Editing an antibody Fv against a bacterial UPF0102 protein

The target is the bacterial UPF0102 protein GCM10007966_14210, or possibly one domain of it.

Target sequence: MSQQIGFAAEEEAKEHLISQGLKLIETNYRSKLGEIDLIMRDKDYLVFIEVRARASKAYGGALASVNYQKQQKLIKTALFYLMQKKIHHNLPIRFDVVSLEGKPYQINWIKNAFGVGL

Starting Fv: VH: QVQLVESGGGVVRPGRSLRLSCAASGFTFSKYDMNWVRQAPGKGLEWVAYIRRDGSEKYYRDSVKGRFTISRDDSKNTLYLQMNSLRTEDTAVYYCARGVIPDGADPEDDDVTQVWGLGTTVTVSS VL: DIVMTQSPLSLSVTPGEPASISCRSSQSWLDNGRVLLVDWYLQKPGHSPQLLIYLIMFRASGVPDRFSGSGSGTEYTLKISRVEAEDVGVYYCMQDLHYPYTFGQGTKLEIK

Predicted starting complex, target first:
């Protein structure tokens, strides 16, 4: 049930980001460290994207934040991706959050939503 | 038994050539990036060259560009370093080193490790 | 080229005591999200180098949990919670994101 909602939200986020000029690299990258919903290129940036969907906008704005544990999981998964792919042209990386809220979905795209700290 | 064995080192005069080989066994060679790393007598480690697992990218330290060529033959599980126009500054033990993470690996698996050969000595002297 | 500068270059430790080795890069990459991919190696006397830590903080297979890594930006650290006699050797940090790959100059660890 929630997986089907998450899949539709990811597809809508992907289509929106493509319409904004981002190029898709990979969807649903998975490892035992964690998952990355979307990996895209935004000009010089390699962007790792967390997609969030909420049915209601009540305290949903607070739930749009990716908590510290999830952030650390995403960062570690992205670092492993970088080492596995051996990206060598000094591409800056960025972590974005795309929140889809309400019915119909309103998209909130938060660029550079959190930084790297290990 | 995961193993890398270098060969082809020796004593040569400046300006000559050597070809180093690194024979791999016990793992799927084609899944790994490969490197040459050297260590001059009494000195630290110095990266020399890299080749991507599919051979599509090769990179060299500046001091060897145009003189050294890294290559791989996946059908023979062998990494090579062709060293032309050798200089006394190239004197070192040369190690071949397997990349840390192969294609398809997961970092939480206990299988993530690195393998270095025992090295082959190159001495460039007049 | 990215220069990796280790500190200290030499370390003398009583067995059972902690040790810490730092590695500072010559360049922090341009936005807040950048890190170097930093690995740590130990070269025991008379041996080839061996991997201890990859990707800043992951222990390689078979490495004891007394070894840990951390860092971001320009500062990266290897910690040994309790030094043992087998830990003697030269420790190197290395960055392997930007060509040419570069090692630190090494830190020699000895037992008091």

The site centres on a target helix bearing K76, L79, F80, M83 and Q84, flanked by loops carrying K32 and L33, and K86 and N90. At the start, CDR-H3 bridges the helix and the K32 loop, CDR-L2 lies against the helix, and CDR-L1 and CDR-L3 reach N90.

Binder residues are marked VH or VL, and unmarked residues belong to the target. Numbering is sequential along each chain and follows no antibody scheme. Both the structures and the verdicts on whether an edit strengthens, weakens or preserves binding are computed, not measured. Each variant is built on and compared with the working design, the best one so far.

1. The first variant combines VL M57F, VL F58S and VL L97S. In CDR-L2, the methionine rests on K76 and L118 and the phenylalanine on L33, while the CDR-L3 leucine has no lasting contact. Predicted affinity is about the same as that of the start, which remains the working design. VL F57 adds L79, VL S58 lets go of L33, and VL S97 grazes H88. Elsewhere, VH D33 gains a salt bridge to K86 and VH D109 loses one to K32, so gains and losses may cancel.

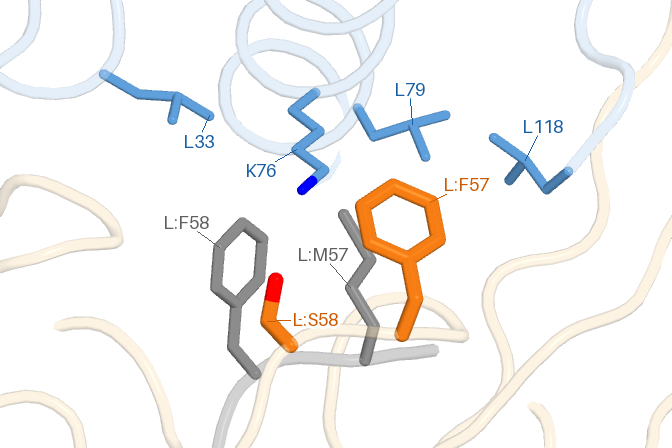
VL M57F and VL F58S near target L33, K76, L79 and L118, with old side chains gray, new ones orange and target residues blue. The close-ups each come from a single predicted structure, whose polar contacts are dashed; the text follows the consensus of the predictions, so the two can differ.

2. VH P102H is paired with VL N32F. The CDR-H3 proline hydrogen-bonds through its backbone to Q84, and the CDR-L1 asparagine makes no stable contact. In summary, the pair is a predicted setback and is dropped. The complex cannot be placed reliably, so contacts offer no explanation.

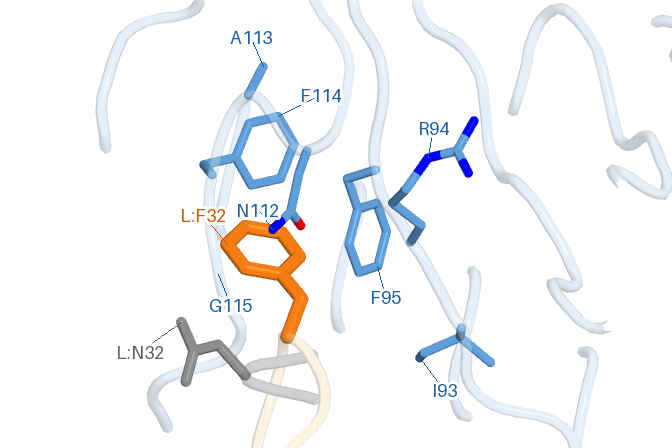
VL N32F, laid onto the earlier design's pose, near target I93, R94, F95 and N112 to G115.

3. VL M57F and VL F58S now appear alone, replacing the side chains that meet K76, L118 and L33. This variant gives approximate parity in predicted affinity and is not kept. VL F57 lies against K76 and L79, while VL S58 leaves the target and CDR-H3 loses contacts with K32 and L33. The new packing may merely offset those losses.

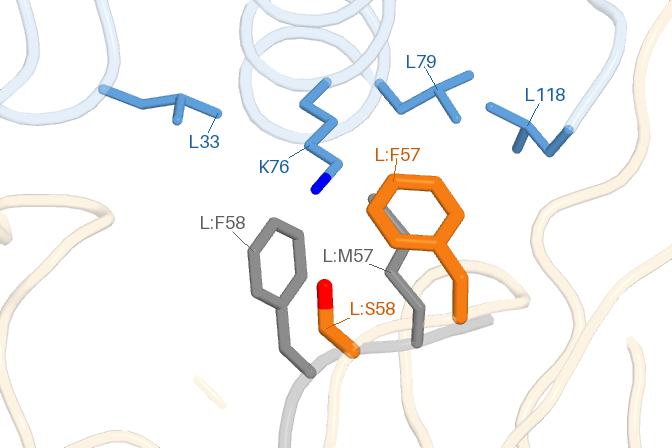
VL M57F and VL F58S with target L33, K76, L79 and L118.

4. VH R53Y joins VL M57F and VL L97S. The CDR-H2 arginine hydrogen-bonds to the Q84 backbone, the methionine touches K76 and L118, and the leucine has no regular partner. If we introduce all three, we see tighter predicted binding, and this becomes the working design. The pose shifts: VH Y53 lies along K86, which also pairs with VH D33, VL F57 covers K76 and L79, and the VL S97 backbone bonds to H89. VH P107 gains Y29 and a backbone bond with K32. An aromatic ring beside a carboxylate plausibly suits lysine's greasy stem and charged tip, but no single edit can take the credit.

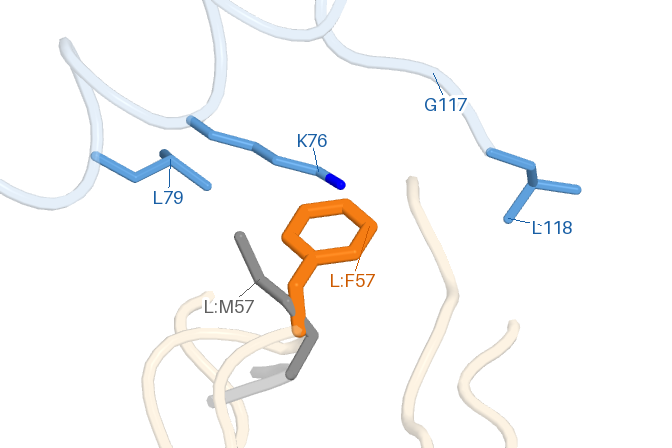
VL M57F beside target K76, L79, G117 and L118.

5. VL L30V shortens a CDR-L1 side chain that has no persistent target contact. Computed affinity seems about the same as that of the working design, so leucine stays. Valine also stays clear of the target, which probably explains the indifference.

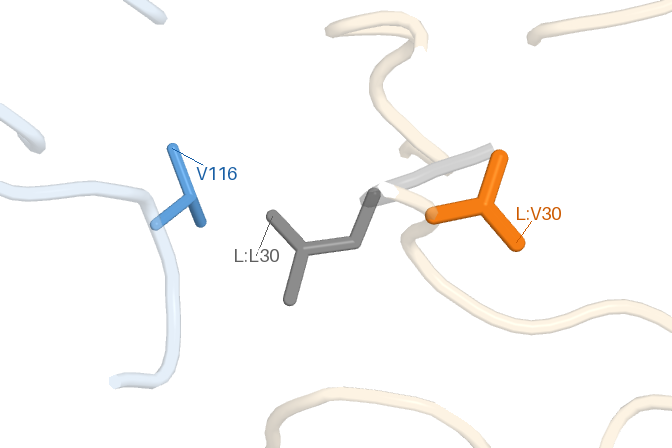
VL L30V shown with target V116.

6. The edits are VH P107N, VL R34M and VL S97A. The proline sits against Y29, S31, F80 and Q84 and shares a backbone hydrogen bond with K32. The arginine touches P92 and bonds to the N90 backbone, and the serine's backbone bonds to H89. The prediction amounts to a setback, and none is retained. No dependable pose emerges. Losing the proline's fit or the arginine's hydrogen bond could matter, but that is conjecture.

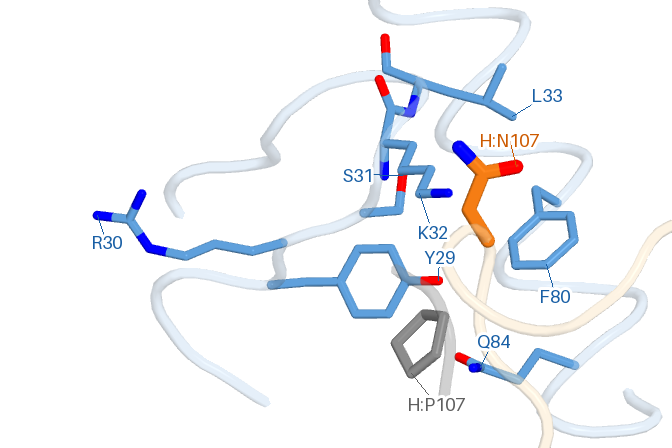
VH P107N among target Y29 to L33, F80 and Q84.

7. VL L55W enlarges a CDR-L2 leucine nestled against L79, F80 and M83. The result is near parity in predicted affinity, and leucine is kept. In a shifted pose, tryptophan meets M83 and H88, and VH E108 gains K32 and F80, while VH D33 and VH Y53 release K86. One set of contacts appears to substitute for another.

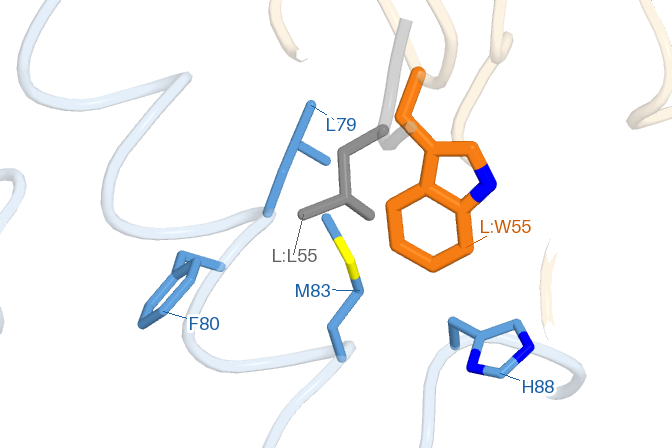
VL L55W with target L79, F80, M83 and H88.

8. VL F58S is tried alone, removing a ring that now leans on L33 and K76. With this edit we see tighter modelled binding, and it is carried forward. Serine only brushes those residues, but VL F57 reaches V116, VH V100 regains M83, and the VH D109 backbone bonds to K32. A smaller side chain may let its neighbours settle closer. Variants 1 and 3 include this edit without gain, so its value seems to depend on the surrounding sequence and pose.

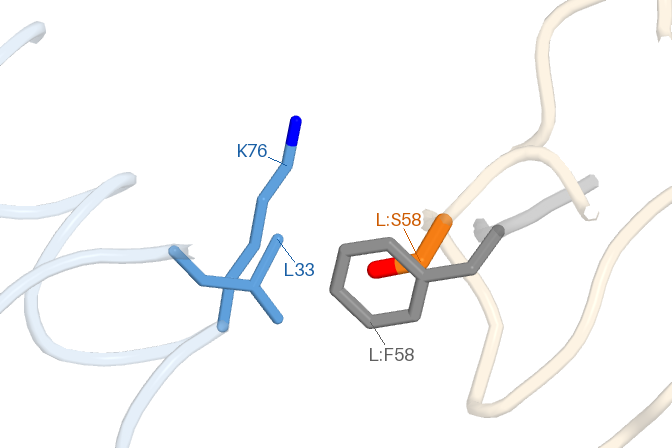
VL F58S beside target L33 and K76.

9. VL W29N, VL F57Q and VL D96T come together. The tryptophan contacts N90, the phenylalanine covers K76, L79 and V116, and the aspartate no longer has a steady partner. Predicted affinity is far lower than that of the working design, which stands. The pose is too uncertain to read. Swapping two aromatic rings for polar amides may cost packing or loop support, though the edits cannot be separated.

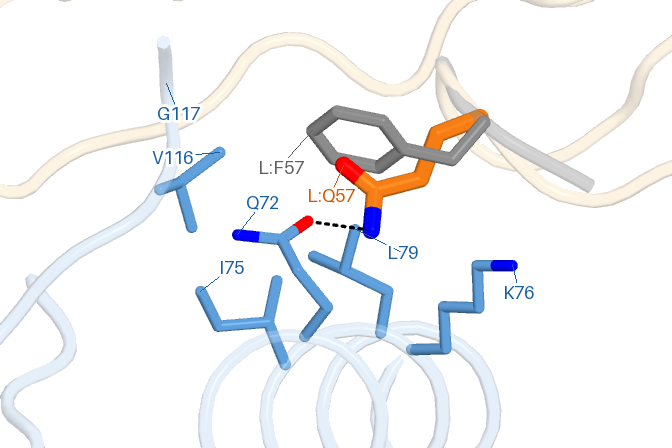
VL F57Q near target Q72, I75, K76, L79 and V116.

10. VH D33I replaces the CDR-H1 aspartate that forms a salt bridge with K86. The computed verdict is a large setback, so aspartate stays. Isoleucine finds no stable contact, and VL V35 loses V116. The likely cost is leaving the lysine's charge unpaired. Variant 7 loses the same bridge without penalty, but there a shifted pose supplies other contacts.

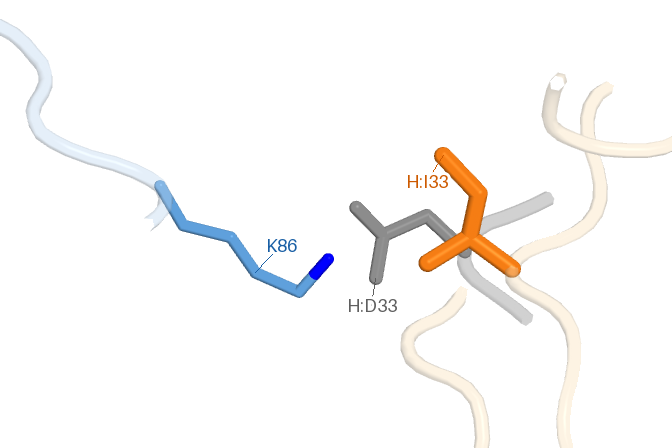
VH D33I and target K86.

11. VH P107Y is combined with VL W29M. The proline fits against Y29, S31, F80 and Q84 and bonds to the K32 backbone, while the tryptophan touches N90. This variant leads to a predicted affinity loss and is set aside. Tyrosine hydrogen-bonds to R30 and touches S31 but gives up the helix, and methionine only skims N90. VH E108 and VH D109 also lose contacts, suggesting that the bulkier ring displaces CDR-H3, although either edit may contribute.

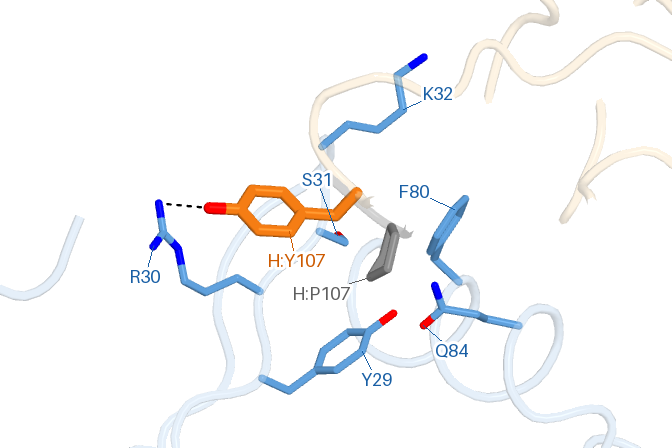
VH P107Y among target Y29 to K32, F80 and Q84.

12. VL G33V adds a branched side chain to a CDR-L1 glycine whose backbone hydrogen-bonds with that of I93. If we make this edit, we see looser predicted binding, so it is not adopted. Valine keeps the bond and adds packing against Y45, while VH D109 loses its bond to K32. The local contacts do not explain the loss, though valine may strain a backbone shape that glycine adopts easily.

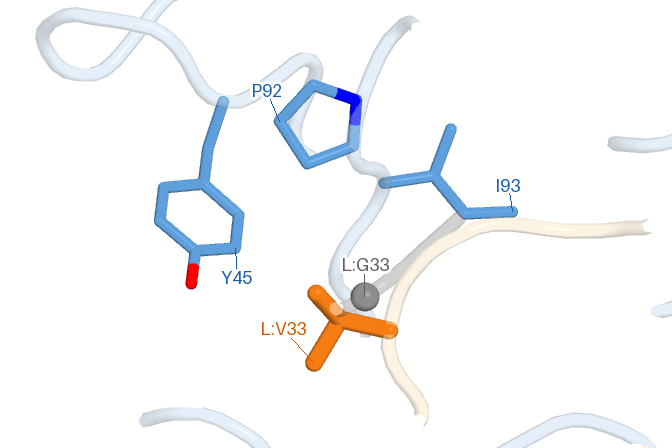
VL G33V near target Y45, P92 and I93.

13. VH Y53L and VH P107R replace the tyrosine on K86 and the proline that spans the Y29 strand and the helix. The variant's modelled affinity is far lower than that of the working design, and both edits are discarded. Leucine still touches K86. Arginine forms a salt bridge with E26 and lies on Y29 and R30, but leaves F80 and Q84, and CDR-H3 loses bonds to K32. The new charge pair apparently cannot repay what the two edits disturb.

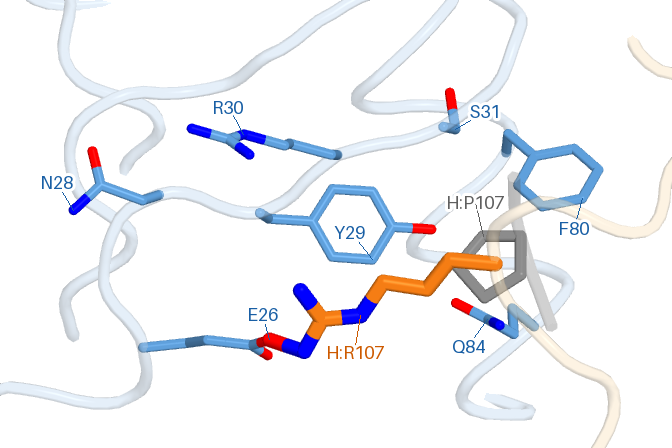
VH P107R with target E26, Y29, R30, S31, F80 and Q84.

14. This variant carries VH D33E, VL G33N and VL V35P. The aspartate pairs with K86, the glycine bonds to the I93 backbone, and the valine touches I93 and V116. Taken together, the edits are a predicted setback and are left behind. Glutamate only grazes K86 and H88, asparagine has no stable contact, and proline keeps just V116. VH Y53 also loses K86. The longer acid may misplace its charge, and proline may reshape CDR-L1, since VL R34 moves from N90 and P92 to L91 and I93.

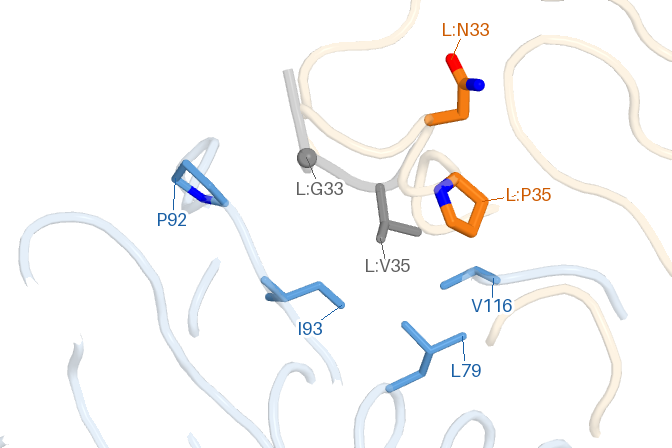
VL V35P and VL G33N near target L79, P92, I93 and V116.

15. VH D110V is paired with VL G33N. The CDR-H3 aspartate scarcely reaches K32, and the glycine has its backbone bond with I93. This variant yields a predicted affinity gain and becomes the working design. VH V110 rests on F80 and bonds through its backbone to K32, as VH D109 lets go. VL N33 keeps the I93 bond, adds hydrogen bonds to the I93 backbone and N112, and touches Y45. Valine plausibly suits the aromatic surface and the amide its polar neighbours, but neither edit is isolated. Unlike in variant 14, VL V35 is intact, which may help position the asparagine.

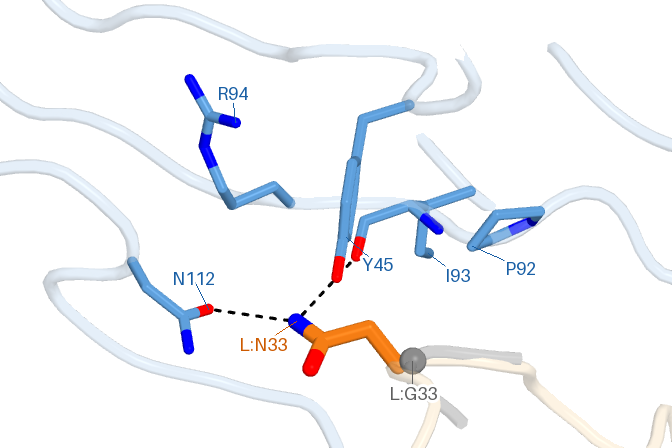
VL G33N among target Y45, P92, I93, R94 and N112.

16. VH I101N, VH V110E and VL H98Q are introduced together. The isoleucine lies on M83 and Q84, the valine meets F80 and K32, and the histidine touches N90. With these in place, we expect looser binding, and the working design is unchanged. Asparagine stays on M83 and makes hydrogen bonds to it and K86. Glutamate keeps F80 but loses K32, glutamine disengages, and VH P107 loses F80. Burying polar groups against a hydrophobic helix face may cost more than the new bonds return.

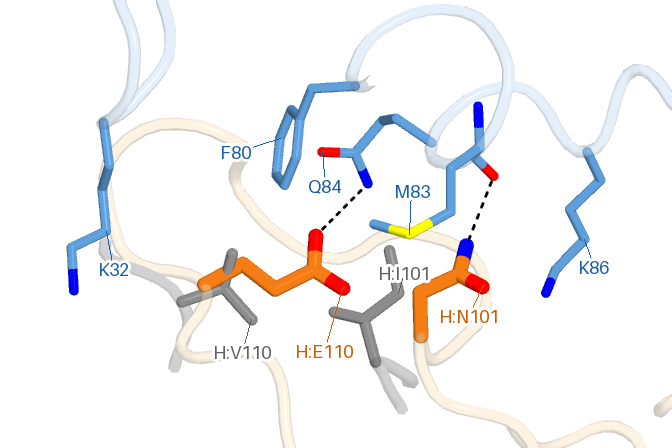
VH I101N and VH V110E with target K32, F80, M83, Q84 and K86.

17. VH D111S removes the charge from a CDR-H3 residue that only brushes K32. Predicted affinity appears about the same as that of the working design, so aspartate stays. Serine touches K32 just as lightly, suggesting that this charge contributes little here.

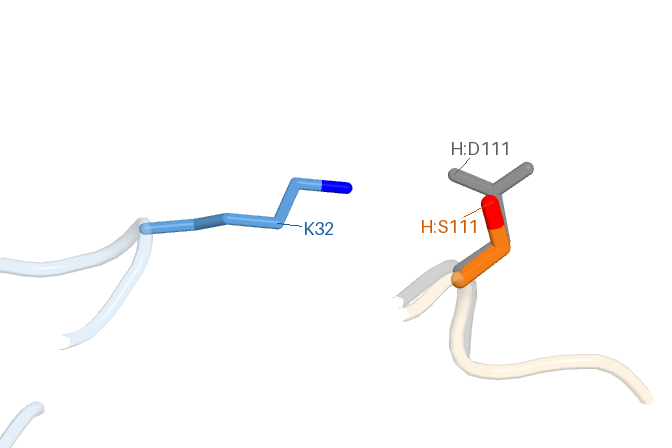
VH D111S beside target K32.

The best design overall is variant 15, which carries VH R53Y, VH D110V, VL G33N, VL M57F, VL F58S and VL L97S. Its predicted binding is far better than that of the start, with moderate confidence in the modelled interface.

Final Fv: VH: QVQLVESGGGVVRPGRSLRLSCAASGFTFSKYDMNWVRQAPGKGLEWVAYIRYDGSEKYYRDSVKGRFTISRDDSKNTLYLQMNSLRTEDTAVYYCARGVIPDGADPEDVDVTQVWGLGTTVTVSS VL: DIVMTQSPLSLSVTPGEPASISCRSSQSWLDNNRVLLVDWYLQKPGHSPQLLIYLIFSRASGVPDRFSGSGSGTEYTLKISRVEAEDVGVYYCMQDSHYPYTFGQGTKLEIK

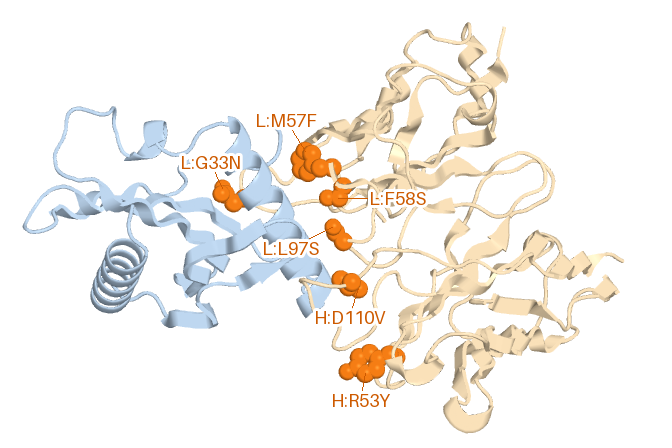
The whole final complex, with the target pale blue, the binder pale orange and side chains that differ from the start as orange spheres.

The predictions favor hydrophobic cover for the target helix: VL L55 on L79, F80 and M83, an aromatic VL F57 across K76, L79 and V116, VH I101 on M83, and VH V110 on F80. Beside these, a small serine at VL 58 is preferred in the later pose. At K86 they favor the short acid VH D33, whose importance has the clearest single-edit support, with VH Y53 alongside.

Around the helix, the predictions favor loops that can hydrogen-bond to the target's backbone. VH P107 fits between strand and helix while bonding to K32, VL N33 offers an amide to I93 and N112, and VL R34 and VL V35 hold the stretch from N90 to I93. They disfavor isoleucine at VH 33 and valine at VL 33. On the weaker evidence of combined edits, they also argue against replacing VH P107, putting proline at VL 35, or turning the hydrophobic residues that face the helix polar, even when the replacement brings a new hydrogen bond or salt bridge.